Fitting an antibody to the strands of an acylphosphatase

An arginine on a strand of Rhizobiaceae acylphosphatase meets a tryptophan and two aspartates from a single loop of our starting antibody Fv. Around it lie neighboring strands, a helix and acidic loops.

Target sequence: MTAKADQMTVGFTFSGRLEPQGFVAFAEHRAARLSLGLTIASCDRDRCRLTLSGPEALIDAFEMAVSLGPYDSIVLDVSRFQTDEDLPAKAAS

Starting Fv: VH: QITLKESGPTLVKPTQTLTLTCTVSGFSLTNRAVHWIRQPPGKALEWLGVIWVDDDKDYNAAFMSRLTITKDNSKNQVVLTMNNMDPVDTATYYCARNGVIVTGLDYWGQGTLVTVSS VL: DIQMTQSPSSLSASVGDRVTITCKASQDILKLVAWYQQKPGKAPKLLIYDASTRATGVPDRFSGSGYGTDFTFTISSLQPEDIATYFCQQYFNSEYTFGQGTKLEIK

Co-folded model of the target and the binder:
């Protein structure tokens, strides 16, 4: 969250009425376009749980885009948490 | 240094309630989901449920009427409670951590064998 | 419910052989499949996630492929320490279904 070390790993839960395959495909496309590392933990009709890694500003752009959703999914809530797995060890020591 | 360890009784009687505790170290339950999985002797792995970072839960439909997963973030503990045990519930019970970048269940406890017998 | 059908259920092969195990999902699960190795008396170990990505520290002889419903796990040159049961698991939805397992033995 400093300007120089703005790489981070963030977990998200997107909740609502989702079409899981279209939602995951949309999320994958957006992450690829933004050059973010995306990992899907699960996705069903109610919730999609995923993790992103990359620059904070691009993660924020991803959240905004996916919250608007693909045409056949409705996002009603988004929660996020930061995780420890954003570095291969600690602080590259 | 990431570890998970299952603890609790190894023998229960039919109809009793099983309570198992997964104690975690090297990571925080505010950052990672934890799953419970069991394996009857000589049989396949069977997913039981997960507790997510936000305290939300998902359970295997076959068990959800008698299964509860809770956690205490400050104690680094995840608790499995399973009511009305039957001899067919004899299995090794594992807790496992959900990975984030390396998704899937990236760290597992050693497991604890629970025998359900009169 | 998503079913994961694994084949074969058991397999016997010689050191140095190429071993292939398949897992078929009852519906499209994209690439959201993991593979685990479980040695006798031990907890499972994650080898492959996202159908084809090796977990940290996993030897190059282990690989995975597939998308949609048909997934393949391969050991390119079997080693004696690879005696284990191998499981696939889907994580497309919140059911986290395991396959039945493939018991691998060395001749």
């Amino acid at each position: 969250m400093t300007a120089k070390a703005d790489q981070m790993t963030v977990g998200f839960t997107f909740s609502g009425r989702l079409e899981p395959q279209g939602f995951v495909a949309f999320a994958e496309h957006r992450a690829a376009r933004l050059s973010l590392g995306l990992t899907i933990a699960s996705c069903d009709r109610d919730r999609c749980r995923l993790t992103l890694s990359g620059p904070e500003a691009l993660i924020d752009a991803f959240e905004m885009a996916v919250s608007l959703g693909p045409y056949d999914s409705i996002v009603l809530d988004v929660s996020r948490f930061q995780t420890d797995e954003d570095l291969p060890a600690k602080a590259a020591s | 240094q990431i570890t998970l360890k299952e603890s609790g009784p190894t023998l229960v009687k039919p109809t009793q309630t099983l309570t198992l505790t997964c104690t975690v170290s090297g990571f925080s339950l505010t950052n990672r989901a934890v799953h419970w999985i069991r394996q009857p002797p000589g049989k396949a792995l069977e997913w039981l449920g997960v507790i997510w970072v936000d305290d939300d839960k998902d359970y295997n439909a076959a068990f959800m009427s008698r299964l509860t997963i809770t956690k205490d973030n400050s104690k680094n503990q995840v608790v499995l409670t399973m009511n009305n045990m039957d001899p067919v519930d004899t299995a090794t019970y594992y807790c496992a951590r959900n990975g984030v970048i390396v998704t899937g269940l990236d760290y597992w406890g050693q497991g604890t064998l629970v025998t359900v017998s009169s | 419910d998503i079913q994961m059908t694994q084949s074969p259920s058991s397999l016997s092969a010689s050191v140095g052989d190429r071993v292939t195990i398949t897992c078929k999902a009852s519906q499209d699960i994209l690439k959201l499949v993991a593979w685990y190795q479980q040695k006798p008396g031990k907890a499972p170990k994650l080898l492959i996630y996202d159908a084809s990505t090796r977990a940290t520290g996993v030897p190059d002889r282990f690989s995975g492929s597939g998308y949609g419903t048909d997934f393949t796990f391969t050991i390119s040159s079997l080693q004696p320490e690879d005696i284990a049961t191998y499981f696939c698991q889907q994580y497309f939805n919140s059911e986290y279904t395991f396959g039945q397992g493939t018991k691998l033995e060395i001749k």

Every structure and effect on binding here comes from computation, not experiment. H: and L: mark the binder's heavy and light chains, target residues have no prefix, and numbering runs sequentially along each chain. Each variant is built on and compared with the reference, the best design so far.

Problem: How does H:Ser28Lys + H:Thr103Gln + L:Lys31Asp look for binding?

Solution: Poor; predicted binding deteriorates. In the reference, H:Thr103 in CDR-H3 rests on Thr39 and L:Lys31 grazes Glu28. The variant cannot be placed reliably, so repulsion between L:Asp31 and Glu28 is only a guess.

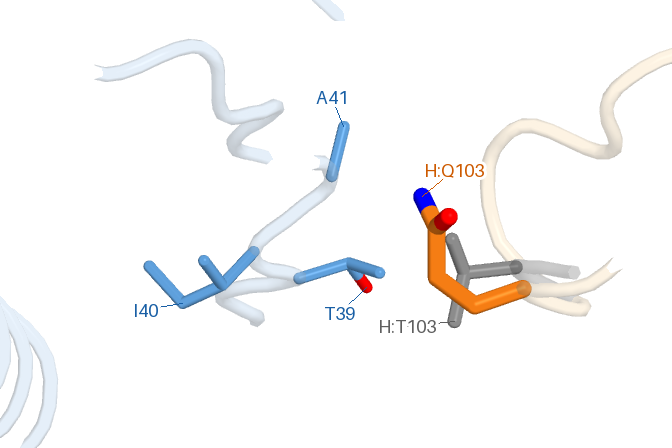
H:Thr103Gln, with the old side chain gray, the new one orange, and target residues Thr39, Ile40 and Ala41 blue. These views use one predicted model apiece and draw its polar contacts as dashes; the text follows the consensus of the predictions, so the two can differ.

Problem: Does H:Arg32Asn + H:Ile101Thr + H:Thr103Ala make the binder less effective?

Solution: No, it is predicted to bind far better and becomes the reference. H:Asn32 gives up a hydrogen bond to Thr83, H:Thr101 stays against Glu85 but loses a backbone bond to Thr39, and H:Ala103 only brushes Thr39 and Ile40. These thinner contacts do not explain the gain.

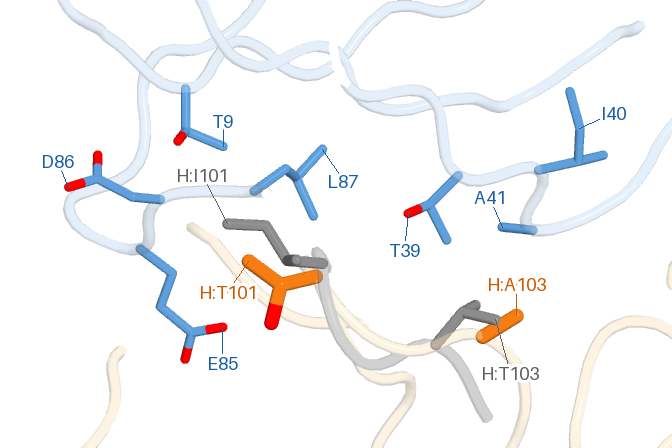
H:Ile101Thr + H:Thr103Ala beside Thr39, Ile40 and Glu85.

Problem: Is H:Asn32Tyr + H:Trp52Ser + H:Asp58Asn + L:Phe92His worth pursuing?

Solution: No, modelled binding is far worse. In CDR-H2, serine loses the tryptophan's packing on Ala41, Ser42 and Arg49, and neutral H:Asn58 loses the salt bridge to Arg47. L:His92 drops a backbone bond with Cys43, and the antibody shifts.

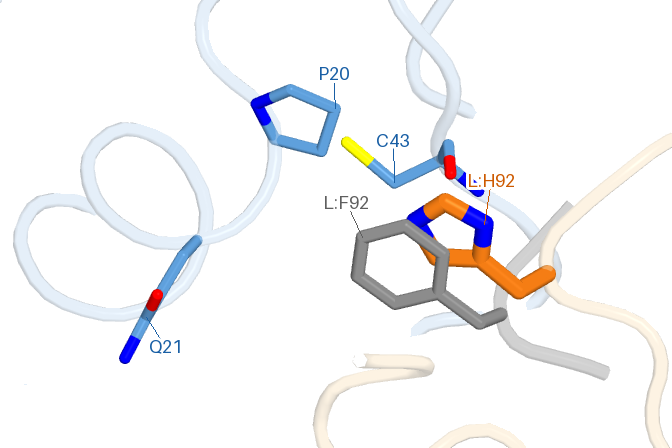
L:Phe92His beside Pro20, Gln21 and Cys43.

Problem: How does H:Ala103Leu + L:Tyr91Ile look for binding?

Solution: Very poor; computed binding falls sharply. H:Leu103 packs against Thr39 and Ile40, while L:Ile91 in CDR-L3 gives up light contact with Ile40 and Ser42. Hydrogen bonds even appear elsewhere, so the contacts leave the drop unexplained.

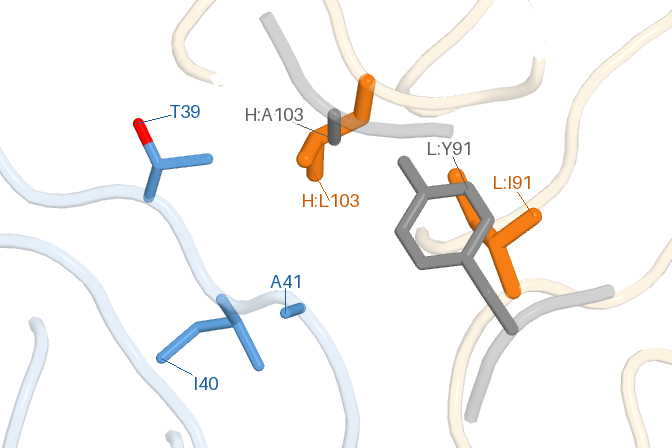
H:Ala103Leu + L:Tyr91Ile beside Thr39, Ile40 and Ala41.

Problem: Does H:Trp52Glu + H:Asp56Trp + L:Lys31Asn + L:Tyr96Trp make the binder less effective?

Solution: Yes, far less effective in the prediction. H:Glu52 pairs with Arg49, but H:Trp56 forfeits salt bridges to both Arg47 and Arg49. The light chain also loses a bridge to Glu28 and a hydrogen bond to Ala41's backbone. The new pairings probably cannot repay these losses.

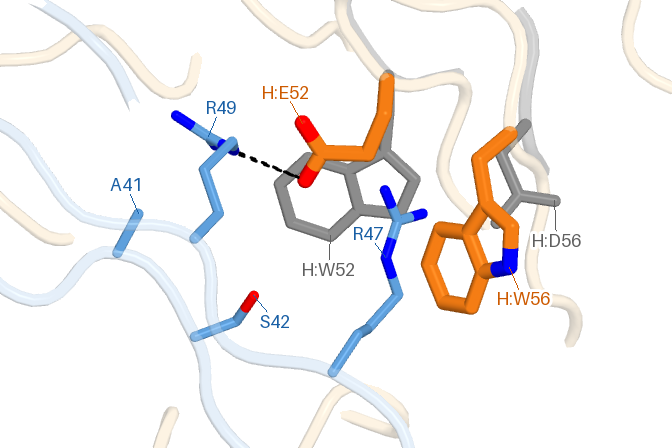
H:Trp52Glu + H:Asp56Trp beside Arg47 and Arg49.

Problem: Is H:Arg97Tyr + H:Thr101Gln + L:Tyr96Trp worth pursuing?

Solution: No, it is expected to bind far worse. The mutations replace H:Thr101, which lies against Glu85, and L:Tyr96, which bonds to Ala41's backbone, while H:Arg97 has no stable partner in the reference. Without a dependable structure, the cause stays open.

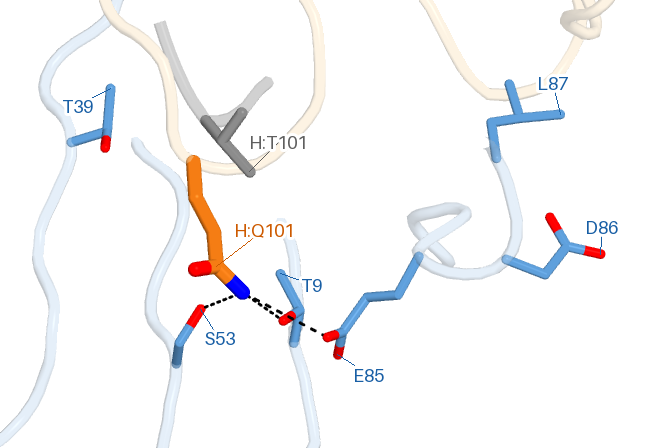
H:Thr101Gln beside Thr39, Ser53 and Glu85.

Problem: How does H:Asn31Tyr + H:Trp52Tyr + H:Ala103Asp + L:Phe92Leu look for binding?

Solution: Very poor; predicted binding drops steeply, and no clear binding mode emerges. Residues packing against Thr83, Arg49 and Pro20 change together, and H:Asp103 may put a charge beside hydrophobic Ile40. No single mutation can be blamed.

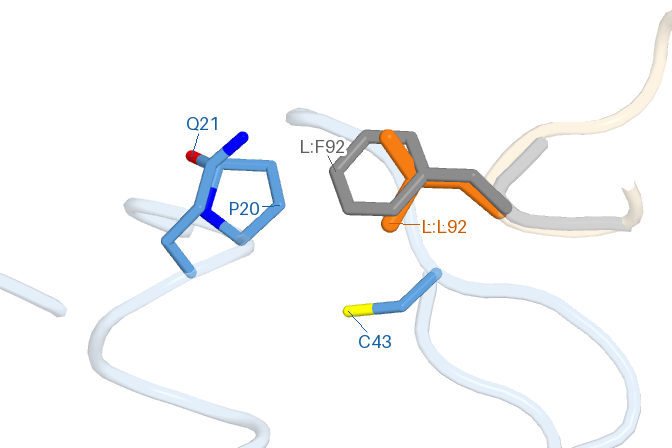
L:Phe92Leu laid onto the reference pose, beside Pro20, Gln21 and Cys43.

Problem: Does H:Asp54Glu + H:Val102Thr + L:Tyr91Glu make the binder less effective?

Solution: Yes, modelled binding weakens. H:Glu54 keeps the Arg49 salt bridge and H:Thr102 still skims Thr39, but L:Glu91 loses touch with Ile40 and Ser42. The cost may be indirect, since H:Asp58 releases Arg47 and H:Val100 stops packing against Thr51.

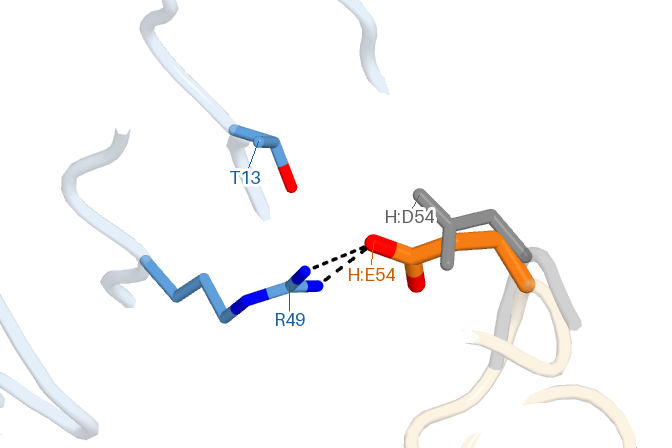
H:Asp54Glu beside Thr13 and Arg49.

Problem: Is H:Trp52Gln + H:Ala103Leu + L:Leu32Trp + L:Ser94Gln worth pursuing?

Solution: No, computed binding is far worse, and the placement is uncertain. H:Ala103 and L:Leu32 both border Ile40, so enlarging them together may crowd it, just as the aromatic ring against Arg49 disappears.

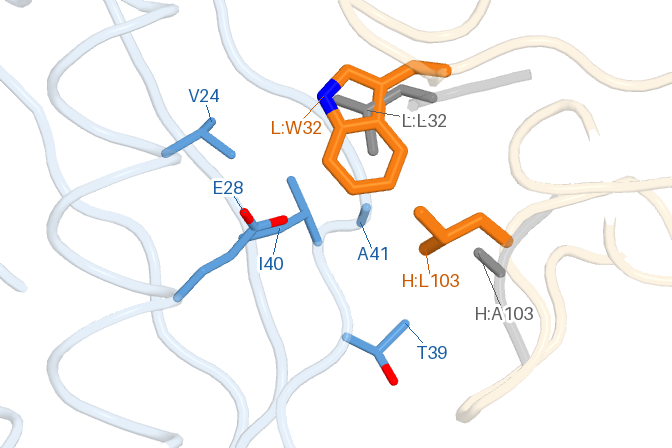
L:Leu32Trp + H:Ala103Leu beside Val24, Glu28, Thr39 and Ile40.

Problem: How does H:Asn32Phe + L:Tyr91Trp look for binding?

Solution: Promising: predicted binding improves, and this becomes the reference. Where tyrosine only brushes the strand, L:Trp91 hydrogen-bonds to Ile40's backbone, presumably through its ring NH. H:Phe32 gains a faint contact with Asp86 and L:Ser94 bonds to Asp44, so the credit cannot be assigned to one change.

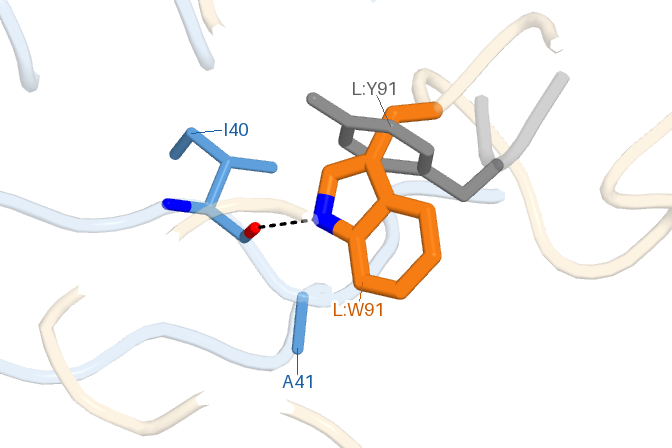
L:Tyr91Trp beside Ile40 and Ala41.

Problem: Does H:Phe27Asn + H:Asp54Ser + H:Thr101Tyr + L:Leu32Val make the binder less effective?

Solution: Yes, it is predicted to bind far worse, with no trustworthy structure. Serine lacks the charge that pairs H:Asp54 with Arg49, and valine may not reach Ile40 as L:Leu32 does. Either could contribute.

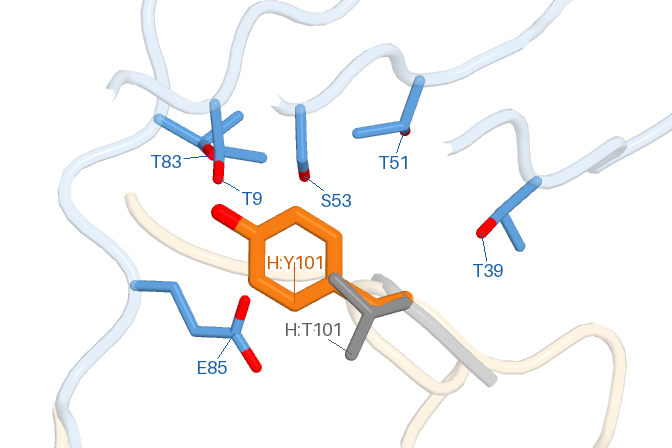
H:Thr101Tyr laid onto the reference pose, beside Thr39, Ser53 and Glu85.

Problem: Is H:Asp54Leu + L:Ser94His worth pursuing?

Solution: No, it binds worse in the model. H:Leu54 stays against Phe81 but cannot form the Arg49 salt bridge. L:His94 keeps a side-chain bond to Asp44 but loses the backbone one. Packing seems a poor substitute for these polar links.

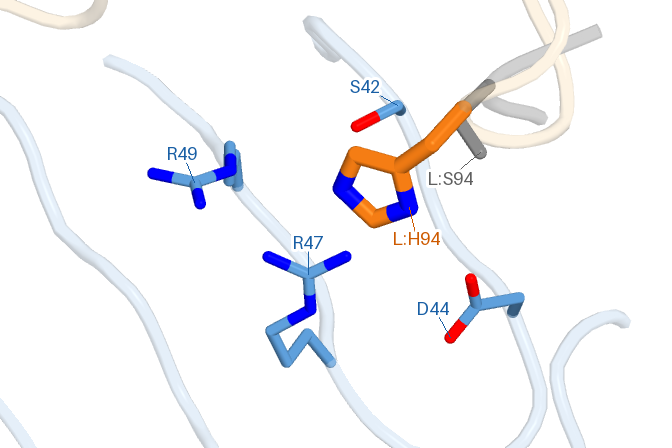
L:Ser94His beside Ser42, Asp44 and Arg47.

Problem: How does H:Asn98Ser + H:Val100Leu look for binding?

Solution: Poor; computed binding declines. H:Ser98 loses a slight contact with Ala41, and the longer H:Leu100 packs against Phe81 instead of Thr51. The antibody shifts and light-chain backbone bonds to Gln21 and Cys43 break, suggesting that a local change can cost distant contacts.

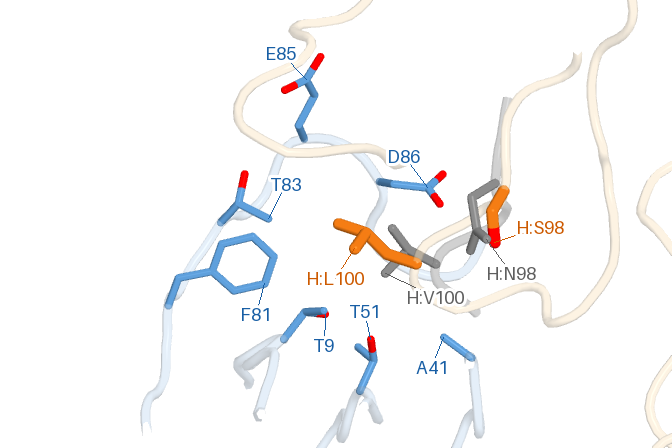
H:Asn98Ser + H:Val100Leu beside Ala41, Thr51 and Phe81.

Problem: Does H:Ser28Gly + L:Leu30Phe + L:Leu32Phe + L:Tyr96Pro make the binder less effective?

Solution: No; predicted binding is about equal, and the reference stays. The phenylalanines cover more of the helix, adding Gln21, Ala25 and Glu28 to their contacts, while L:Pro96 loses the bond to Ala41. Gains and losses may cancel.

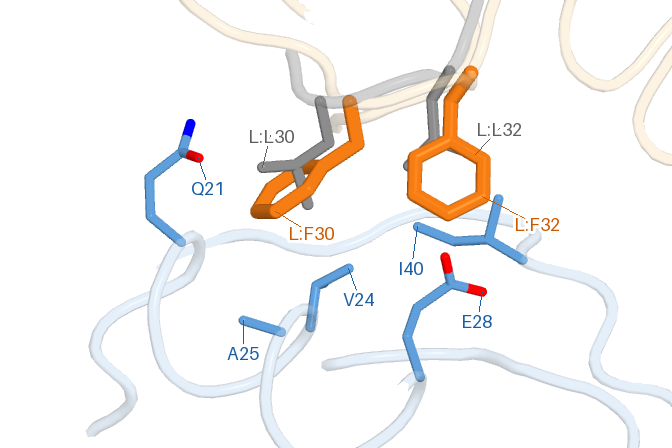
L:Leu30Phe + L:Leu32Phe beside Gln21, Val24, Ala25, Glu28 and Ile40.

Problem: Is H:Trp52Asp + H:Asp54Tyr + H:Thr101Gln + L:Trp91His worth pursuing?

Solution: No, expected binding is far worse. Two partners of Arg49 change at once, along with the tryptophan bonded to Ile40. These are plausible causes, but the modelled complex is too uncertain to confirm them.

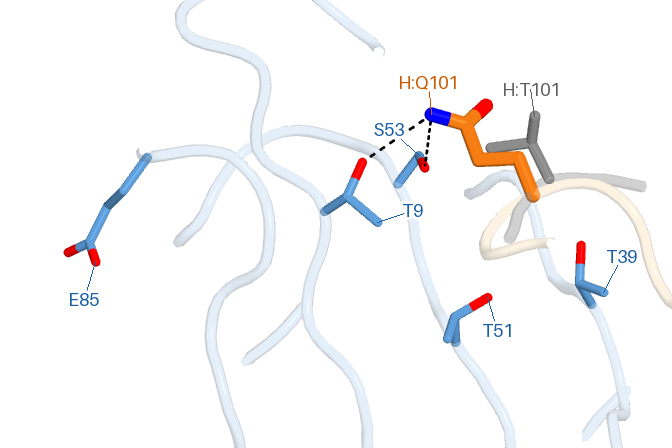
H:Thr101Gln beside Thr39, Thr51 and Ser53.

Problem: How does H:Phe32Arg + L:Trp91Tyr + L:Phe92Leu + L:Asn93Ser look for binding?

Solution: Promising: modelled binding improves, making this the reference. The restored H:Arg32 bonds to Thr83 and, along with H:Arg97, forms a salt bridge to Asp86. This charge pairing may outweigh the Ile40 bond lost with L:Tyr91. L:Leu92 leaves Pro20 but keeps Gln21 and the Cys43 backbone bond, while L:Ser93 remains peripheral.

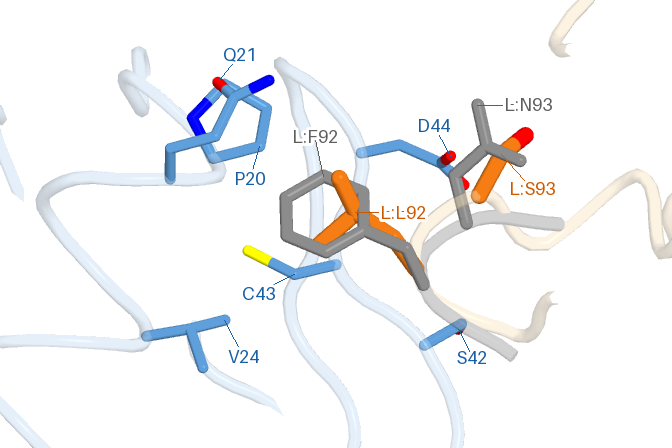
L:Phe92Leu + L:Asn93Ser beside Pro20, Gln21, Cys43 and Asp44.

Problem: Does H:Val102Tyr + L:Ser94Glu make the binder less effective?

Solution: Yes, predicted binding is far weaker, with no settled pose. L:Ser94 bonds to Asp44 through both backbone and side chain, and glutamate would probably repel that acid. Added bulk at H:102, near Thr39, may also matter.

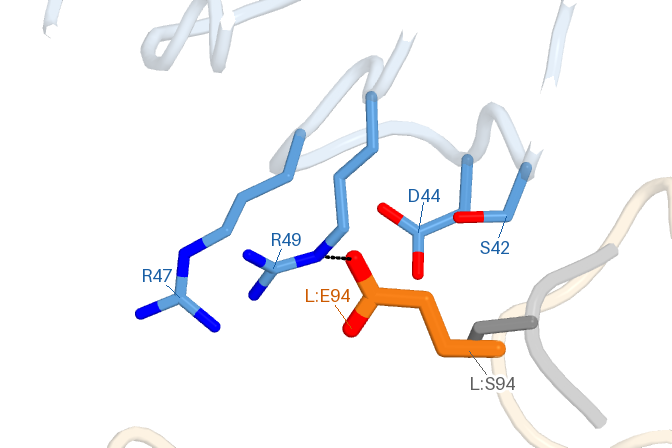
L:Ser94Glu beside Ser42, Asp44 and Arg47.

Problem: Is H:Asn98Val + H:Gly99His + H:Val100Asp worth pursuing?

Solution: No, computed binding is far worse. H:Val100 nestles among Thr9, Thr51 and Thr83, with backbone bonds to Thr39 and Thr51. Aspartate keeps only glancing contacts, perhaps because burying its charge is costly. Its mutated neighbors lose their faint contacts, and both Asp86 salt bridges vanish.

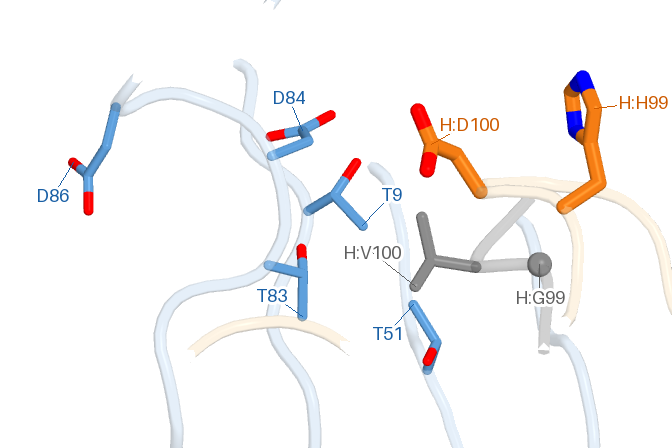
H:Gly99His + H:Val100Asp beside Thr9, Thr51, Thr83 and Asp86.

The best design overall differs from the start by H:Ile101Thr + H:Thr103Ala + L:Phe92Leu + L:Asn93Ser. It is predicted to bind far better, with a confidently modelled interface.

Final Fv: VH: QITLKESGPTLVKPTQTLTLTCTVSGFSLTNRAVHWIRQPPGKALEWLGVIWVDDDKDYNAAFMSRLTITKDNSKNQVVLTMNNMDPVDTATYYCARNGVTVAGLDYWGQGTLVTVSS VL: DIQMTQSPSSLSASVGDRVTITCKASQDILKLVAWYQQKPGKAPKLLIYDASTRATGVPDRFSGSGYGTDFTFTISSLQPEDIATYFCQQYLSSEYTFGQGTKLEIK

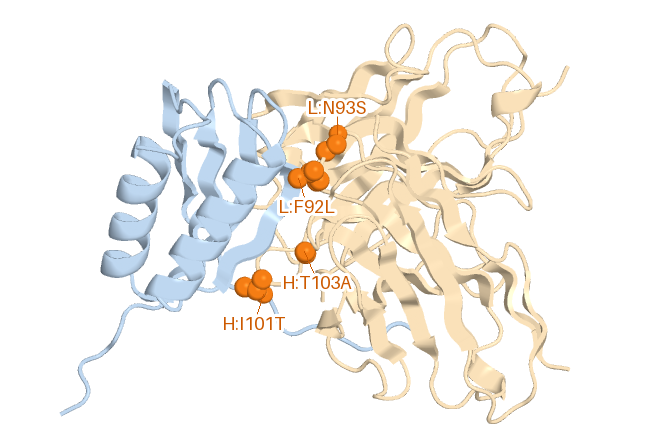
The final complex, with the target pale blue, the binder pale orange and side chains that differ from the start as orange spheres.

So what does this target want? With the caveat that mutations always come in groups here, the predictions favor tryptophan at H:52 against Ala41, Ser42 and Arg49, with aspartates at H:54 and H:56 for the arginine patch. In CDR-H3 they favor valine at H:100 among the threonines and small residues at H:101 and H:103. Arginines at H:32 and H:97 complement Asp86.

On the light chain, they favor hydrophobic residues at L:30 and L:32 for Val24 and Ile40, leucine or phenylalanine at L:92 with its backbone bonded to Cys43, and serine at L:94 for Asp44. They argue against replacing H:Trp52 or H:Asp54, enlarging H:103, or putting an acid at H:100 or L:94.